Mutating a nanobody against a bacterial DNA repair methyltransferase

The starting design is a nanobody (VHH) that sits against a bacterial methylated-DNA--protein-cysteine methyltransferase, mainly through its CDR2 and CDR3 loops. All structures and binding effects described here are computed, and none has been measured.

Target sequence: MQASAPDANWQAICAAVAAIPPGRVASYGQVALLAGLPGRARLVGRVLSHLPPGSEVPWQRVVNARGEISLSDRAAARQRRLLEAEGVCFNVRGRIDLRQFGVIGR

Starting nanobody: ELQLVESGGGLVQAGGSLTVSCAASGFTFSDASMGWSRQAPGKERELVAYIHIYGITWYEDTVKGRFTISRDNAKNTLYLQMNSLKPEDTAMYYCARFDSDYDEPDYWGQGTQVTVSG

In silico complex, binder last:
Amino acid sequence: MQASAPDANWQAICAAVAAIPPGRVASYGQVALLAGLPGRARLVGRVLSHLPPGSEVPWQRVVNARGEISLSDRAAARQRRLLEAEGVCFNVRGRIDLRQFGVIGR
Amino acid sequence: ELQLVESGGGLVQAGGSLTVSCAASGFTFSDASMGWSRQAPGKERELVAYIHIYGITWYEDTVKGRFTISRDNAKNTLYLQMNSLKPEDTAMYYCARFDSDYDEPDYWGQGTQVTVSG
Repeated sequence: MQASAPDANWQAICAAVAAIPPGRVASYGQVALLAGLPGRARLVGRVLSHLPPGSEVPWQRVVNARGEISLSDRAAARQRRLLEAEGVCFNVRGRIDLRQFGVIGR
Repeated sequence: ELQLVESGGGLVQAGGSLTVSCAASGFTFSDASMGWSRQAPGKERELVAYIHIYGITWYEDTVKGRFTISRDNAKNTLYLQMNSLKPEDTAMYYCARFDSDYDEPDYWGQGTQVTVSG
């Protein structure tokens, strides 16, 4: 679902995130590269944090550069549960191996 | 102290090849994504190549198939092999470190000039 305002950067970021297949992840910076917005990783974070209720954009598939969830508490638990349901594995330190589960470069 | 020192720039004929390199110190090189940006006179700096800590790469469209980014974590060195160079590749080339959180550039070297004639 699109945001209410037509913003080309917003739309490009949502499209890049939507293109991440189930069971795959990308970092905020990698999403920015895929959206044609190199260096705008913080904008990616803002877009994902302001998605409207009921959005189908798969925000759960975006993690930090180390393969870690950046959210806290209940939001982090929800993101992890969604990713695990898609077959993504976390190691004992809570990190996803981006060589195995990453989307960029494939 | 954090340092990125580029080298290997110079004058090259159109169609030629050149490798630039970046010596990194003052941080754990293997824990950072790295990249190459370039800035031509009167233009904004643009990222042209990126390499993730696990070796996943990305290239800007105009350099795909001609440029190859690589890293040697044992030597703390980043490379950019540039083939089939064109006059429009003329720019100052900067080594960039990416932050561990957002994976975006947070530090830059002094740059090395690449000039493509012809």

Residues are numbered sequentially along each chain, not by an antibody scheme. In CDR2, Tyr50 hydrogen-bonds to target Gln30 and His52 to the backbone of target Ala65, while Tyr54, Ile56 and Trp58 cover the target's Leu33, Leu98, Arg99 and Ile104. In CDR3, Ser100 hydrogen-bonds to target Arg66 and Asp103 to target Ser27, Tyr102 lies against target Tyr28, and Glu104 forms a salt bridge with target Arg42. Framework Leu47 rests on target Pro38. Each round mutates the template, meaning the best design so far.

1. What happens when D99S replaces a CDR3 aspartate with serine? Prediction: Binding is expected to improve, and Ser99 enters the template. Both the old and new residues only graze target Ala65, so direct contacts do not explain the gain. Removing a charge may help the loop settle.

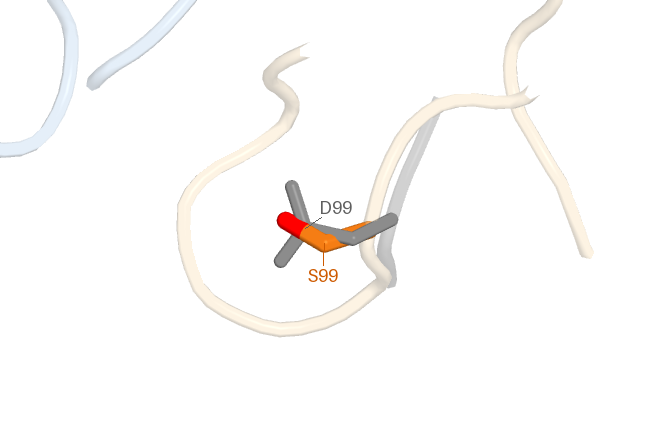
D99S is shown with no target residue near enough to draw; close-ups have the old side chain in gray, the new in orange and target residues in blue. The close-ups each come from a single predicted structure, whose polar contacts are dashed; the discussion ignores those that don't recur across predictions.

2. How does the design respond to H52W in CDR2? Prediction: The mutation is predicted to destabilize the complex greatly and is dropped. His52 hydrogen-bonds to the backbone of target Ala65 and leans on target Leu98. With tryptophan, the nanobody cannot be placed reliably, perhaps because the larger ring cannot make that bond in the same space.

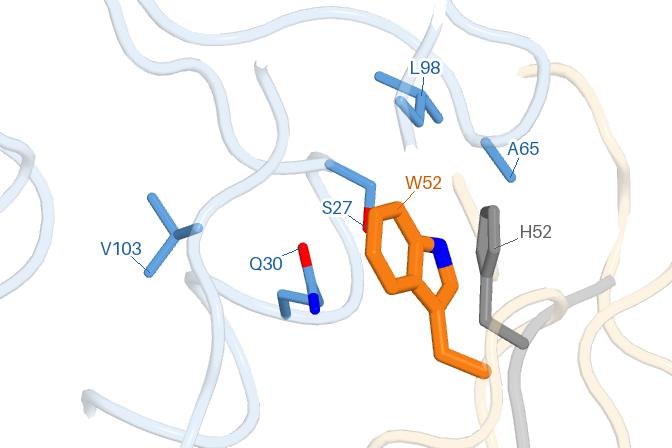
H52W is shown with target Ser27, Gln30, Ala65, Leu98 and Val103.

3. What follows from Y50L/D101R, which puts leucine in CDR2 and reverses a CDR3 charge? Prediction: This is a large predicted loss, so the template stays. Tyr50 hydrogen-bonds to target Gln30 and lies against it and Leu33, whereas Asp101 only skims target Tyr28, Asn64 and Ala65. The variant's placement is uncertain. Leucine lacks the hydroxyl, and arginine may be repelled by an arginine-rich surface, but their effects cannot be separated.

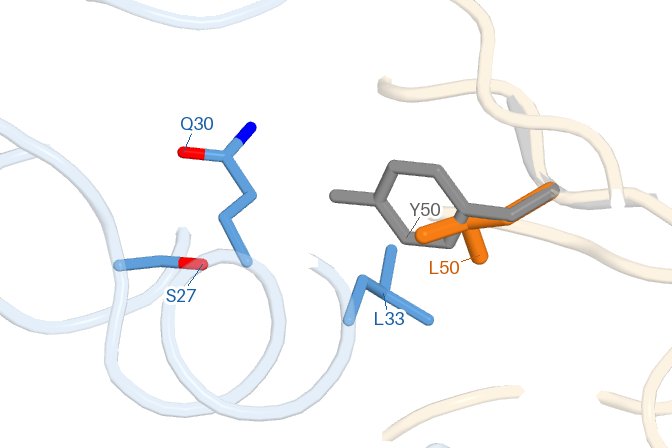
Y50L is overlaid on the template's pose beside target Ser27, Gln30 and Leu33.

4. What is the effect of D103N/E104Y, which removes negative charge from CDR3? Prediction: The variant is a far poorer predicted binder and is set aside. Asp103 hydrogen-bonds to target Ser27 and contacts target Ala65, while Glu104 touches target Ala41 and pairs with target Arg42. No dependable arrangement emerges for the variant. Lost charge complementarity is a plausible cause, though either mutation could be responsible.

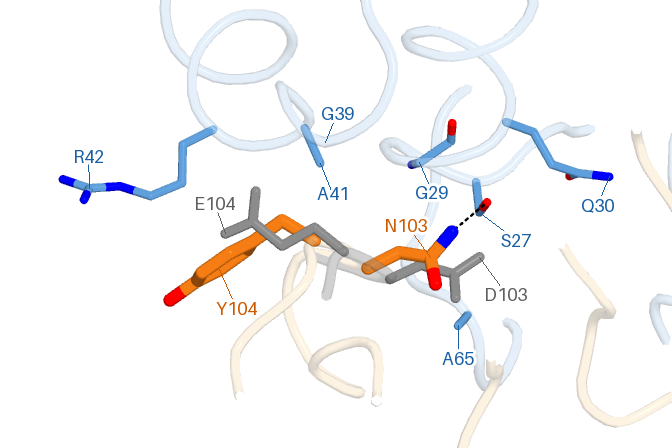
D103N/E104Y is shown with target residues including Ser27, Ala41, Arg42 and Ala65.

5. Does I53V, which trims a carbon from a CDR2 side chain, matter? Prediction: Predicted binding is sharply reduced, and the template is unchanged. Ile53 makes only glancing contact with target Ala65, yet the valine variant has no well-defined binding mode. The contacts do not account for this; the side chain may help support its own loop.

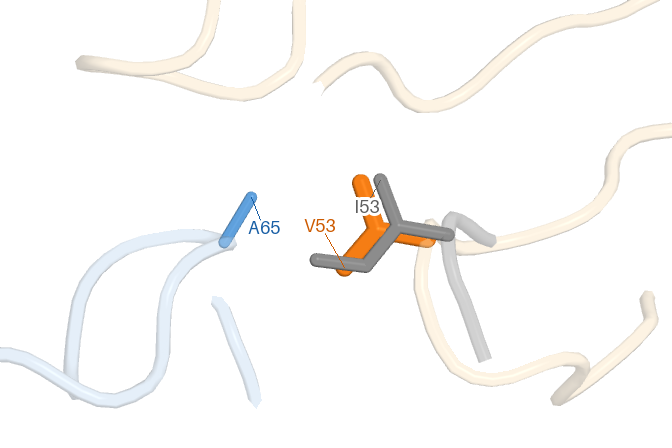
I53V is shown beside target Ala65.

6. What does S99A do by removing a CDR3 hydroxyl? Prediction: It is predicted to be strongly deleterious, so serine stays. Ser99 scarcely reaches target Ala65, and the alanine variant cannot be positioned with confidence. No interface bond explains the loss. Since aspartate and serine both permit a defined complex, a polar group here may help organize CDR3.

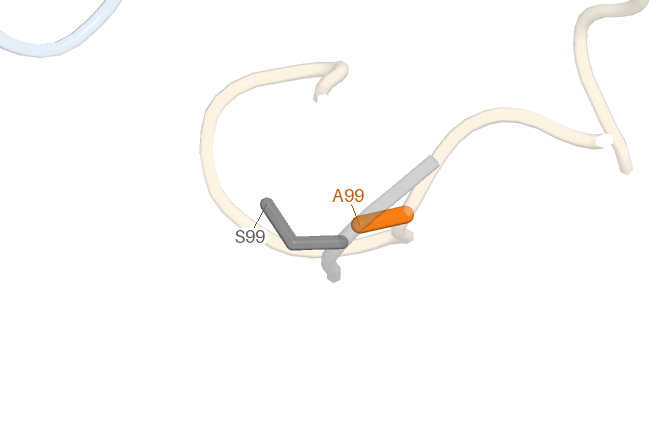
S99A is shown with no target residue close enough to draw.

7. How does Y50W, an exchange of aromatic residues in CDR2, fare? Prediction: The result is a large predicted loss, and Tyr50 is retained. Tyrosine combines a hydrogen bond to target Gln30 with packing against target Leu33. The tryptophan model is too uncertain to assign contacts, but together with round 3 it suggests that tyrosine's shape and hydroxyl matter beyond simple hydrophobicity.

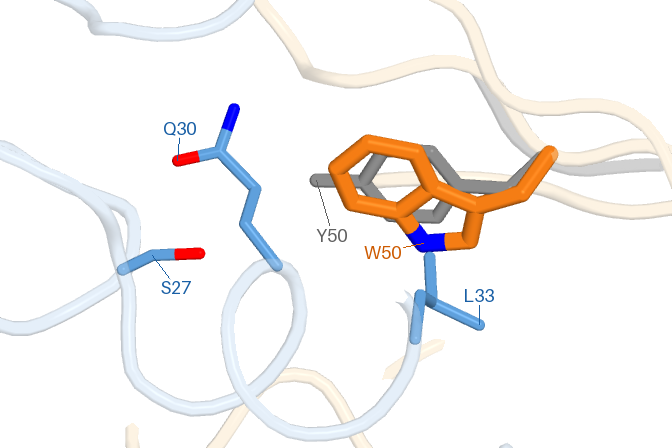
Y50W is shown with target Ser27, Gln30 and Leu33.

8. What comes of changing two CDR2 rings with H52W/Y54F? Prediction: Predicted binding is reduced, and neither mutation is kept. In the template, His52 bonds to the backbone of target Ala65, and Tyr54 lies against target Leu98 and Arg99. The loss is milder than with H52W alone, but neither variant has a trustworthy pose, so this is weak evidence about Phe54 itself.

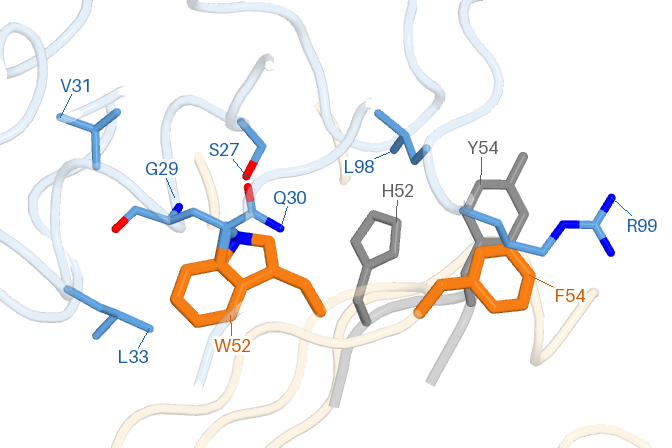
H52W/Y54F is shown with target residues including Gln30, Leu33, Leu98 and Arg99.

9. How does W58Q/S100D, spanning CDR2 and CDR3, affect the complex? Prediction: The pair is predicted to destabilize it severely and is discarded. In this template, Trp58 rests on target Leu33, and Ser100 makes a backbone-to-backbone hydrogen bond with target Ala65. The variant's contacts are unresolved. Glutamine offers less nonpolar surface and aspartate could distort the loop, so either may contribute.

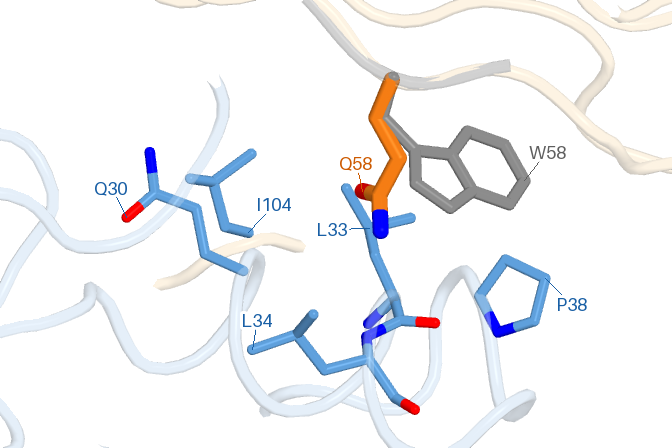
W58Q is overlaid on the template's pose near target Gln30, Leu33, Leu34, Pro38 and Ile104.

10. What happens when Y102V replaces a CDR3 ring with a branched side chain? Prediction: This makes a much poorer predicted binder, so Tyr102 remains. Tyrosine nestles against target Tyr28, Ala41 and Arg42, while its backbone bonds to that of target Gly29. The valine variant finds no convincing placement, probably because valine is too short to span this surface.

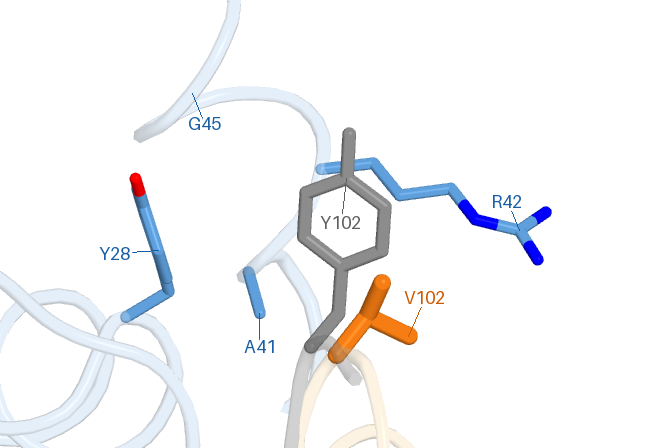
Y102V is shown with target Tyr28, Ala41, Arg42 and Gly45.

11. What is the effect of I53L/T57Y in CDR2? Prediction: The pair is predicted to be beneficial, and both mutations join the template. Leu53 brushes target Ala65 as isoleucine does. Thr57 has marginal contact with target Ile104, and Tyr57 has similarly marginal contact with target Gly105. These contacts do not explain the gain, and neither mutation can be credited alone.

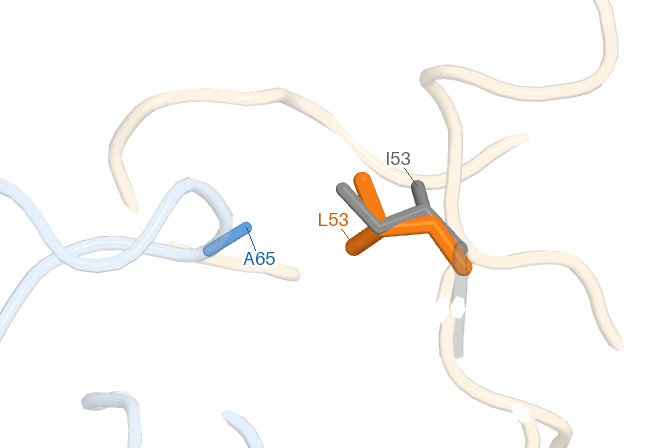
I53L is shown beside target Ala65.

12. Does I56L, which moves a side-chain branch in CDR2, matter? Prediction: It is predicted to stabilize the complex greatly and is carried forward. In the template, Ile56 lies against target Gly105, whereas Leu56 reaches the hydrophobic target residues Leu98 and Ile104. Binder Tyr57 also gains packing and a backbone-to-backbone hydrogen bond with target Gly105, and binder Trp58 gains contact with target Ile104. Leucine's shape apparently lets this whole stretch sit more snugly against the target loop.

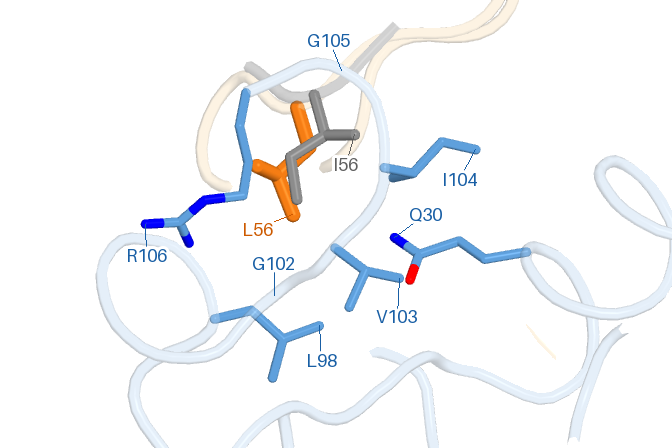
I56L is shown with target residues including Leu98, Ile104 and Gly105.

13. What follows from Y57F/E104G, which removes a CDR2 hydroxyl and a CDR3 side chain? Prediction: Predicted binding is greatly reduced, and the template stands. Phe57 keeps the backbone bond to target Gly105 but shifts its packing to target Arg106. Glu104 contacts target Ala41 and hydrogen-bonds to its backbone, whereas Gly104 hardly meets it. A new contact between binder Pro105 and target Gly39 does not compensate. The missing glutamate is a plausible cause, although this round does not isolate it.

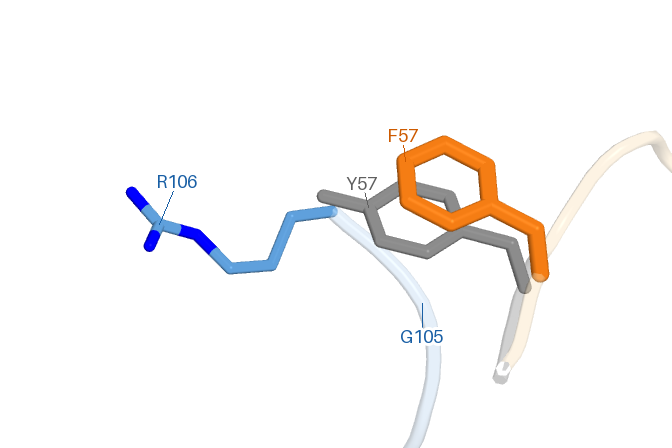
Y57F is shown with target Gly105 and Arg106.

14. How does the design respond to W58N in CDR2? Prediction: The mutation is predicted to be highly deleterious and is not adopted. Trp58 bridges target Leu33 and Ile104, and with asparagine the nanobody's position becomes uncertain. A small amide probably cannot cover this hydrophobic patch, which is also consistent with round 9.

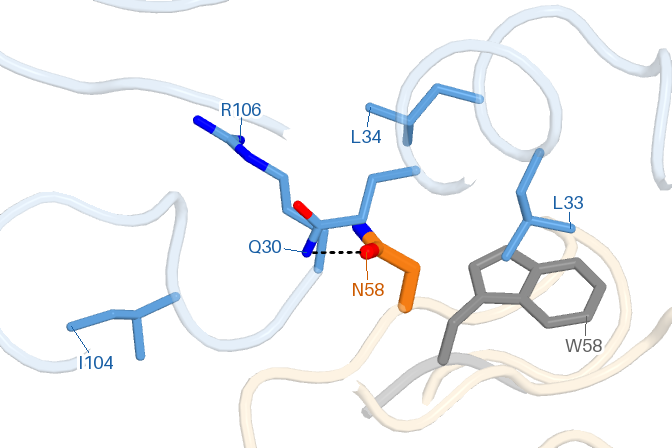
W58N is shown with target Gln30, Leu33, Leu34, Ile104 and Arg106.

15. What does D103S do in CDR3? Prediction: It brings a large predicted loss, so Asp103 stays. Aspartate hydrogen-bonds to target Ser27 and fits against it and Ala65. The serine variant, like the asparagine-containing variant of round 4, yields no reliable complex. Both replacements can form hydrogen bonds, so the carboxylate's charge or geometry may be what counts.

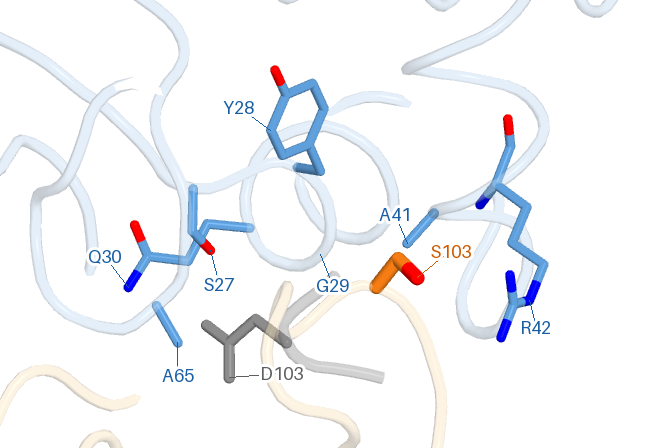
D103S is overlaid on the template's pose among target residues including Ser27, Gly29 and Ala65.

16. How does Y102S, which puts a small polar residue in CDR3, fare? Prediction: The variant is a far poorer predicted binder, leaving the template as it is. Tyr102 contacts target Tyr28, Ala41 and Arg42, while the serine variant's contacts cannot be assigned. Serine, like valine, could in principle keep the backbone bond to target Gly29, so the missing ring is the likelier explanation.

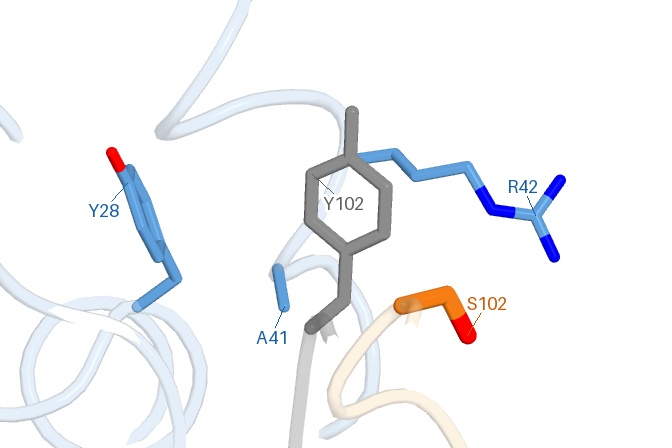
Y102S is shown with target Tyr28, Ala41 and Arg42.

The best design overall carries I53L/I56L/T57Y/D99S. It is a far better predicted binder than the start, and its interface is modelled with confidence.

Final nanobody: ELQLVESGGGLVQAGGSLTVSCAASGFTFSDASMGWSRQAPGKERELVAYIHLYGLYWYEDTVKGRFTISRDNAKNTLYLQMNSLKPEDTAMYYCARFSSDYDEPDYWGQGTQVTVSG

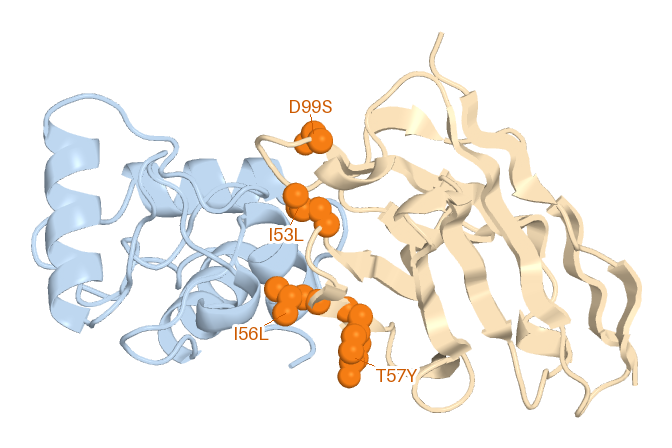
The whole final complex is shown with the target in pale blue, the binder in pale orange and side chains that differ from the start as orange spheres.

For this target, the predictions favor a CDR2 that fits closely over the target's hydrophobic Leu33, Leu98 and Ile104. On the binder, that means leucine at 56 and tryptophan at 58, with Tyr50 and His52 combining packing with hydrogen bonds and Tyr54 covering target Leu98 and Arg99. Binder Leu53 and Tyr57 are favored as a pair, and in the final model they lie against target Ala65 and Gly105, respectively.

In CDR3, the predictions favor serine at 99, a tyrosine ring at 102 and aspartate at 103 facing target Ser27. They also support keeping Ser100 and Glu104, which bond to the target's backbone, though these are tested only in paired mutations. They argue against tryptophan at binder positions 50 or 52, small replacements at 58 or 102, and removing the acid at 103. Even lightly contacting positions deserve care, since trimming to valine at 53 or alanine at 99 brings a large predicted loss.